# Mutations in a minibinder against bacterial ATP phosphoribosyltransferase

The surface covered by the binder was a largely hydrophobic face of a β-sheet in bacterial ATP phosphoribosyltransferase, together with a strand near the end of the target chain whose backbone was open to pairing. The 66-residue starting minibinder laid its first helix and its strands over this surface. Structures and binding outcomes alike came from prediction, and nothing was measured.

Target sequence: MGEMPAAKQQLIDKLLTRIQGVIQARESKYIMMHAPTERLDEVIALLPGAERPTILPLAGDQQRVAMHMVSSETLFWETMEKLKALGASSILVLPIEKMME

Starting binder: MSPLELFEKLKGMSTEELEAYVDSLPNSEEEKERAKRMIREAAKRGERVIAMPMPNGSFAVVRLPN

Folding the sequences together gives this model.
Amino acid sequence: MGEMPAAKQQLIDKLLTRIQGVIQARESKYIMMHAPTERLDEVIALLPGAERPTILPLAGDQQRVAMHMVSSETLFWETMEKLKALGASSILVLPIEKMME
Amino acid sequence: MSPLELFEKLKGMSTEELEAYVDSLPNSEEEKERAKRMIREAAKRGERVIAMPMPNGSFAVVRLPN
């Protein structure tokens, strides 16, 4: 095990910081949840691009809907706590390989 | 079904089942055909993916473990 020179370690740290920042700025997540039908407008208002999430009915449940959307991970953490406070549940976050255009 | 239950089910699906799942989504038939073709092509490369709907009518591609 060899020592790493300070200059080389600083360069590695700078590269990791830049890579992490690019990933965070470009990284999008596919978010799935159940959202209360009664407060759906409030849930949507919290989301980036909130006017157009994908809404899917849940069989045998009129109190909640399945809701799918794309969001950045940075906004997800703050938004997730607010979503839970509104009654959103069963939240799953998936990485996106690519978006089809 | 919960999002986790759905994802676990998708992980166990064959290519044909994944294509059928895409057919069940609210997207246009044109977009569904593009997504199913993408799923088949990925399978030829040994990759498993699924297309999930986006608000603009297209798909986000999510990798599934083998």

Each candidate was compared with the baseline, meaning the best design up to that point.

(1) The first candidate changed leucine 4 to glutamate and was predicted to bind more strongly than the starting design. In helix 1, both side chains only grazed target Leu92, so the contacts did not explain the gain. Glutamate may simply have suited a mostly exposed position better. The mutation was carried forward.

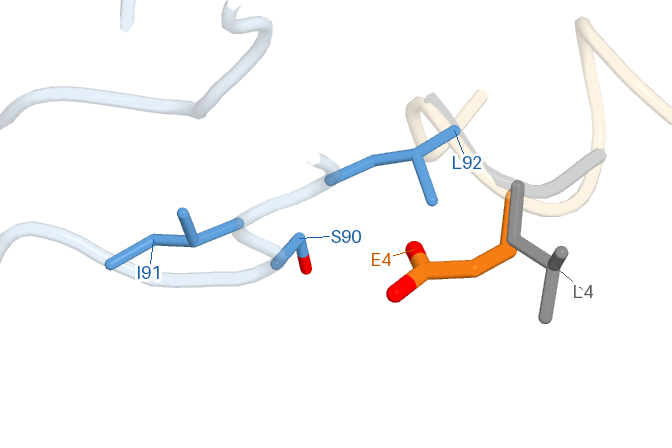
Leucine 4 to glutamate near target Ser90, Ile91 and Leu92, with the old side chain in gray, the new one in orange and target residues in blue. These views use one predicted model apiece and draw its polar contacts as dashes; the text follows the consensus of the predictions, so the two can differ.

(2) Changing phenylalanine 59 to methionine lost heavily to the baseline on predicted affinity. Either residue, in strand 2, paired its backbone with target Met100 and rested against it, and binder Val62 gained contact with target Tyr30. These contacts left the loss unexplained, although a flexible chain may have supported the strand less well than a ring.

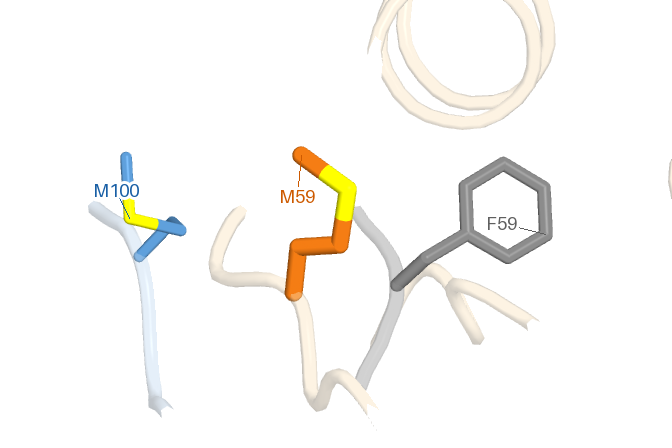
Phenylalanine 59 to methionine beside target Met100.

(3) For serine 58 to arginine, binding was expected to fall. The serine, in strand 2, had formed a hydrogen bond to the backbone of target Met100, whereas arginine merely brushed target Met100 and Glu101. The long side chain apparently gave up a close polar contact without finding a salt bridge in return.

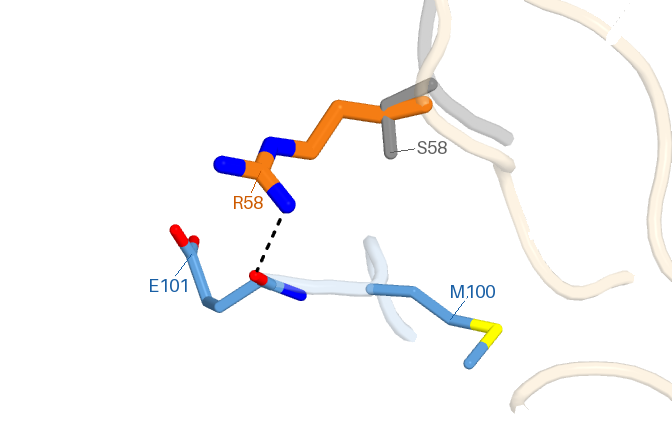
Serine 58 to arginine beside target Met100 and Glu101.

(4) The candidate changing methionine 54 to leucine was modelled as binding far less strongly than the baseline. From strand 1, methionine had reached target Val70 and Met99, but leucine kept only Met99. In this background, the shorter, branched side chain probably filled the hydrophobic patch less well.

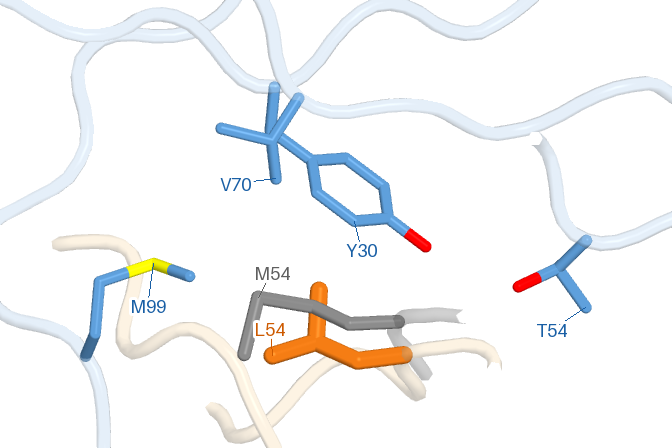
Methionine 54 to leucine among target Tyr30, Thr54, Val70 and Met99.

(5) A candidate combining methionine 38 to phenylalanine, methionine 54 to leucine and phenylalanine 59 to tyrosine beat the baseline on predicted affinity. Binder Phe38, in helix 3, kept the contact with target Met100 and added target Lys98, whose long aliphatic stem can accommodate a ring. Binder Leu54 this time reached both Val70 and Met99 of the target, while Tyr59 preserved the backbone pairing and packing with target Met100.

Elsewhere, binder Leu25 met target Leu56, binder Pro26 met target Thr54, and binder Asn56 formed a hydrogen bond to target Glu51. Packing was lost between binder Met52 and target Met32 and between binder Pro55 and target Pro53, as was the backbone hydrogen bond from binder Pro53 to target Tyr30. This readjustment may have accommodated the leucine that had fared badly alone, but the comparison could not credit any single mutation. All three were carried forward.

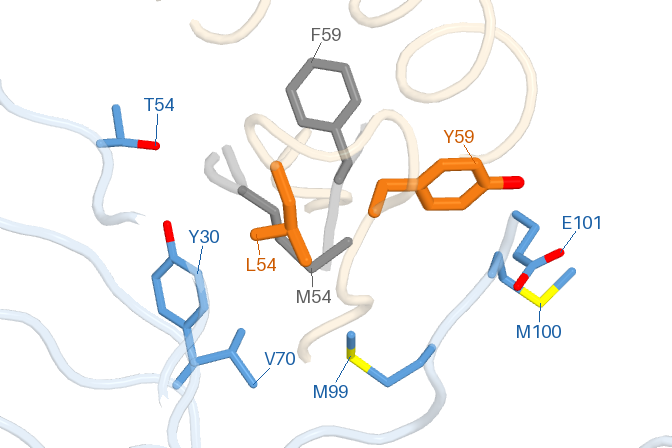
Methionine 54 to leucine and phenylalanine 59 to tyrosine, with target Tyr30, Thr54, Val70, Met99, Met100 and Glu101.

(6) On reverting tyrosine 59 to phenylalanine, predicted binding fell sharply. Tyrosine had paired with and lain against target Met100, but the revertant could not be placed reliably on the target. The hydroxyl therefore appeared important, although no specific contact accounted for it. Earlier baselines had tolerated phenylalanine, so the need for tyrosine probably depended on binder Phe38, Leu54 or both.

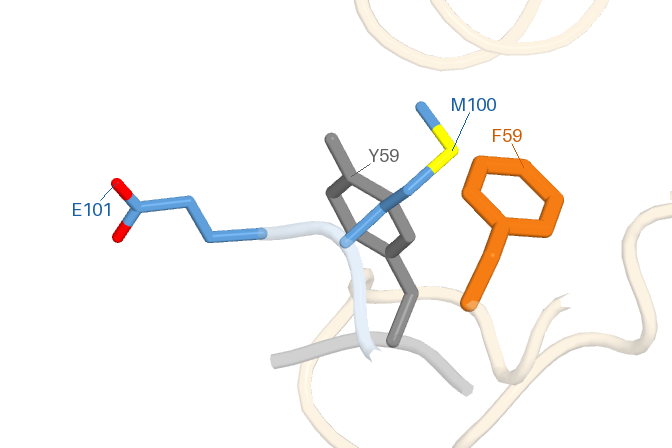
Tyrosine 59 to phenylalanine beside target Met100 and Glu101.

(7) With serine 58 changed to asparagine, the computed binding was much weaker than that of the baseline. Serine had rested against target Glu101, and asparagine touched target Met100 as well. However, binder Phe38 lost target Met100 and binder Ala60 lost target Met99, suggesting that the larger residue disturbed more valuable hydrophobic packing nearby.

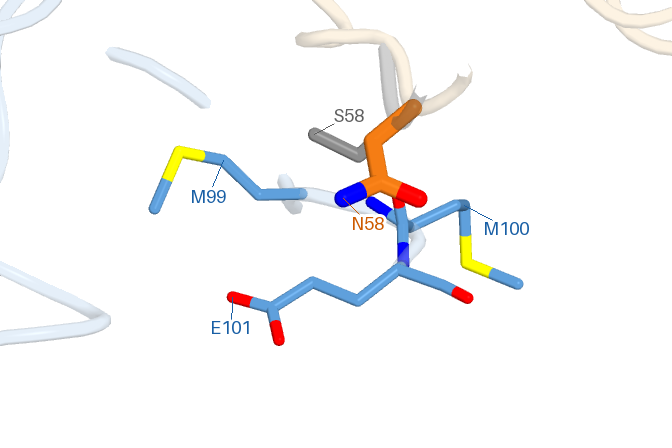
Serine 58 to asparagine beside target Met99, Met100 and Glu101.

(8) Against the baseline, glutamate 31 to asparagine won on predicted affinity. Neither residue made lasting contact with the target from this position in helix 3, so the interface offered no direct explanation. Removing a negative charge may have acted indirectly, through the binder's own structure or electrostatics. The mutation joined the baseline.

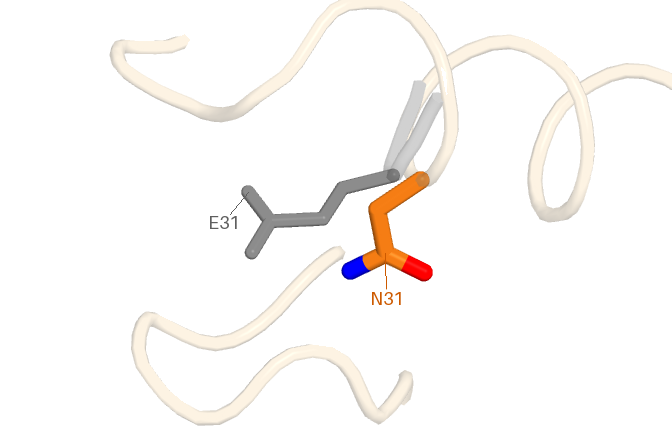
Glutamate 31 to asparagine, with no target residue near enough to be drawn.

(9) For lysine 11 to arginine, arginine 34 to aspartate and serine 58 to arginine together, binding was expected to drop steeply. Position 11, in helix 1, had no stable target contact before or after. In helix 3, binder Arg34 had hydrogen-bonded to the backbone of target Glu101, whereas aspartate lay against target Lys98 and formed a salt bridge with it. Binder Arg58 replaced the glancing contacts of serine with a salt bridge to target Glu51 and packing against target Glu101.

The binder also shifted. Its Leu54 gained target Tyr30 and Met99, and its Arg63 paired backbones with target Pro95, but its Met1 lost a hydrogen bond to target His34 and its Pro3 left target Ser90 and Leu92. The new salt bridges apparently did not compensate for loosening the binder's N-terminal end.

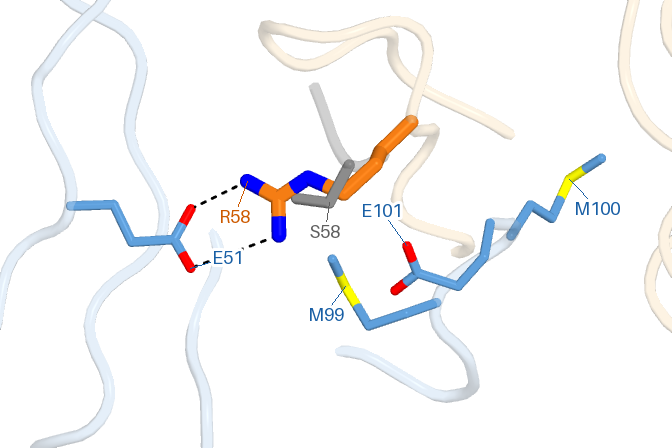
Serine 58 to arginine with target Glu51, Met99, Met100 and Glu101.

(10) Arginine 34 to aspartate, assessed alone, gave a candidate predicted to bind far less strongly than the baseline. The hydrogen bond to target Glu101 again gave way to a salt bridge with target Lys98, and the binder again moved. Binder Ala35 gained target Met100, and binder Leu54 gained target Tyr30 and Met99, while binder Met1, Pro3 and Leu6 lost target His34, Leu92 and Met32, respectively. This mutation was thus sufficient for a large loss, perhaps because the short acidic side chain favored a pose that seated helix 1 poorly.

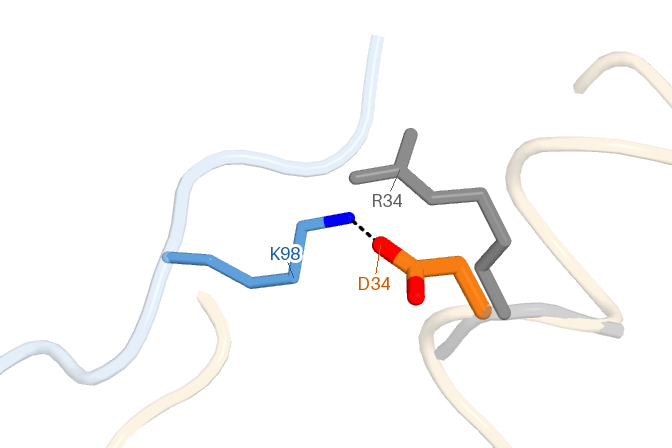
Arginine 34 to aspartate beside target Lys98, with the old binder laid onto the new pose.

(11) Serine 2 to asparagine roughly tied with the baseline on predicted affinity. In the N-terminal loop, serine had skimmed target His34, and asparagine added only an equally faint contact with target Ser90. Neither side chain seemed to contribute much, and serine was retained.

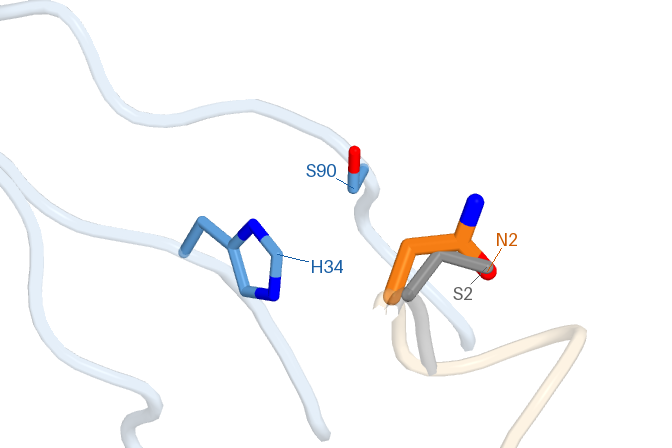
Serine 2 to asparagine near target His34 and Ser90.

(12) For glutamate 8 to aspartate combined with arginine 34 to aspartate and serine 58 to arginine, modelled binding fell by a wide margin. Position 8, in helix 1, made no persistent target contact in either form. Binder Asp34 traded the hydrogen bond to target Glu101 for salt bridges with target Arg18 and Lys98, and binder Arg58 leaned on target Glu101, which serine had only grazed.

The binder was again displaced. Its Pro3 moved from target Met32 and Met33 to target Leu56 and His68, its Phe7 gained target Met32, and its Met1 lost the bond to target His34. Aspartate 34 could have accounted for the loss, given its effect alone, although the other mutations may have contributed.

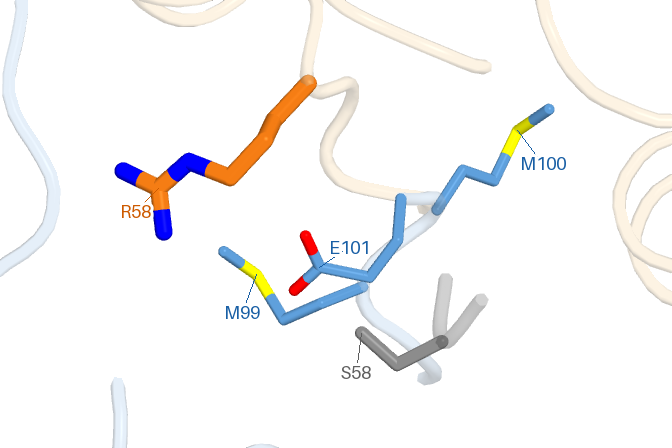
Serine 58 to arginine beside target Met99, Met100 and Glu101, with the old binder laid onto the new pose.

(13) The candidate changing arginine 45 to lysine was predicted to bind about as strongly as the baseline. The exchange preserved a positive charge at a helix 3 position where neither residue consistently engaged the target. Arginine was kept.

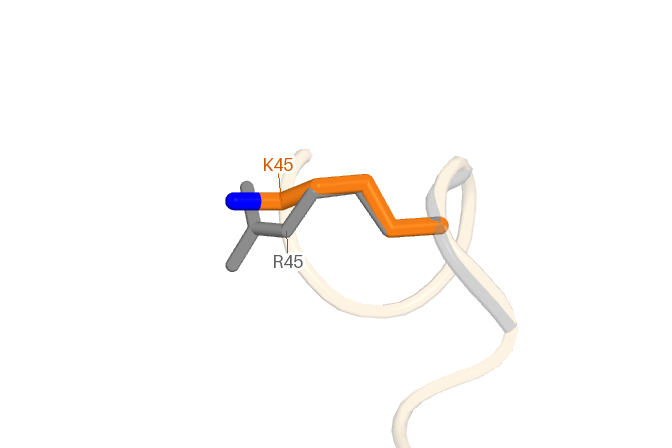
Arginine 45 to lysine, with no target residue close enough to show.

(14) Alanine 60 to serine trailed the baseline badly on predicted affinity. The alanine methyl group, in strand 2, had nestled against target Ile96 and Met99, and the serine variant yielded no dependable binding pose. A hydroxyl was probably costly to bury among these nonpolar side chains.

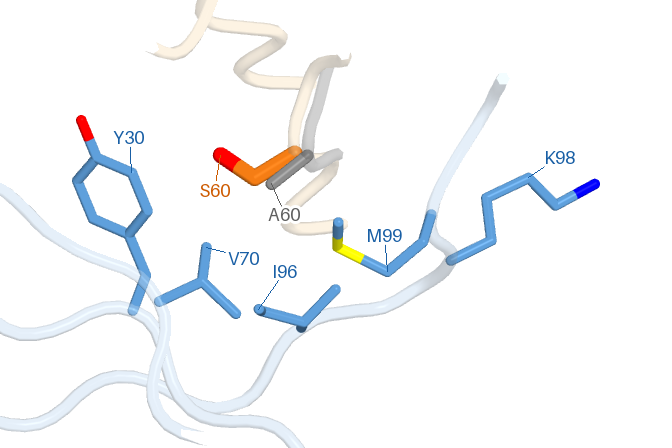
Alanine 60 to serine among target Tyr30, Val70, Ile96, Lys98 and Met99, with the variant laid onto the earlier design's pose.

(15) For leucine 54 to aspartate, binding was expected to weaken greatly. Leucine had packed against target Val70, whereas aspartate made only marginal contact with target Thr54 and Met99. Binder Ala60 picked up target Tyr30, but this seemingly could not offset the lost packing and the presence of a charge at a hydrophobic patch.

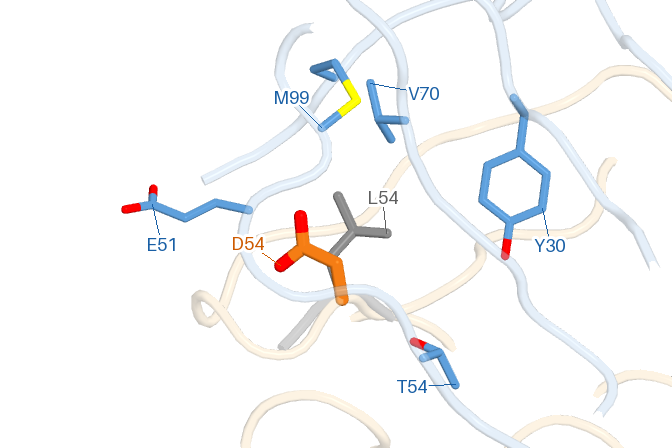
Leucine 54 to aspartate among target Tyr30, Glu51, Thr54, Val70 and Met99.

(16) Changing valine 61 to glutamine produced a candidate computed to bind much more weakly than the baseline. Valine, in strand 2, had both paired its backbone with target Glu97 and Lys98 and packed against them. With glutamine, the binder's placement became uncertain. Because β-branched residues favor strand geometry, the mutation may have undermined the pairing as well as the packing.

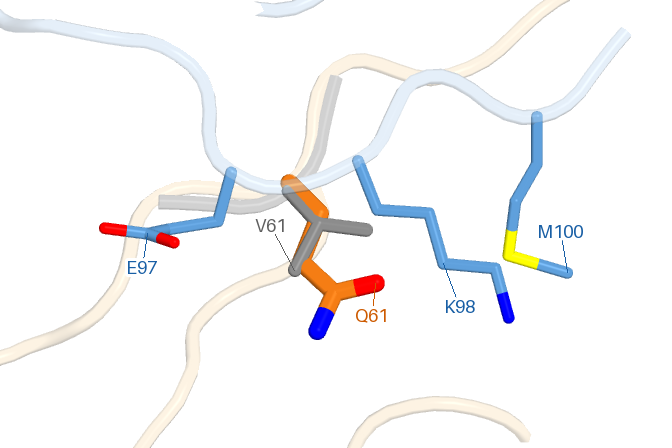
Valine 61 to glutamine beside target Glu97, Lys98 and Met100.

The best design overall was candidate 8, which carried leucine 4 to glutamate, glutamate 31 to asparagine, methionine 38 to phenylalanine, methionine 54 to leucine and phenylalanine 59 to tyrosine. It was predicted to bind far better than the starting design, and its interface was modelled with confidence.

Final binder: MSPEELFEKLKGMSTEELEAYVDSLPNSEENKERAKRFIREAAKRGERVIAMPLPNGSYAVVRLPN

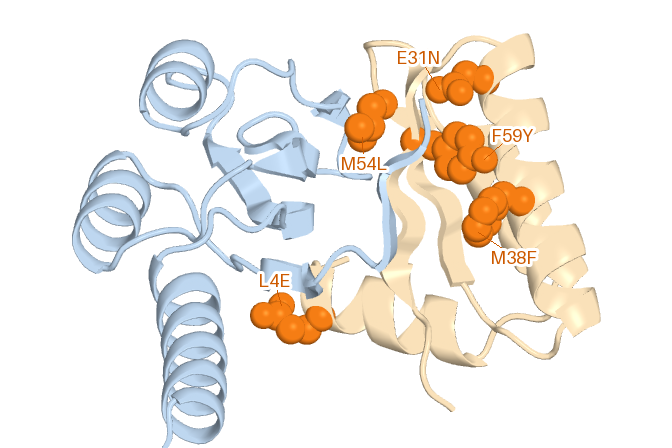
The final complex, with the target in pale blue, the binder in pale orange and the side chains that differ from the start as orange spheres.

Overall, the predictions favored a binder whose second strand paired with target Glu97, Lys98 and Met100. Along that binder strand they preferred a small serine at 58, an aromatic ring at 59, nonpolar alanine at 60 and β-branched valine at 61. Binder position 54 called for a hydrophobic side chain reaching target Val70, with leucine favored only in the company of Phe38 and Tyr59. In helix 3, Phe38 covered target Lys98 and Met100, and Arg34 bonded to the backbone of target Glu101. Binder Pro3, Leu6, Phe7 and Val62 covered the hydrophobic sheet around target Tyr30, Met32, Leu92 and Leu94, and binder Arg63 formed a salt bridge with target Glu97, although none of these was varied.

The predictions disfavored larger residues at binder position 58, methionine at 59, polar or charged replacements at 54, 60 and 61, and aspartate at 34, whose new salt bridges came with a shifted binder and lost contacts at its N-terminal end.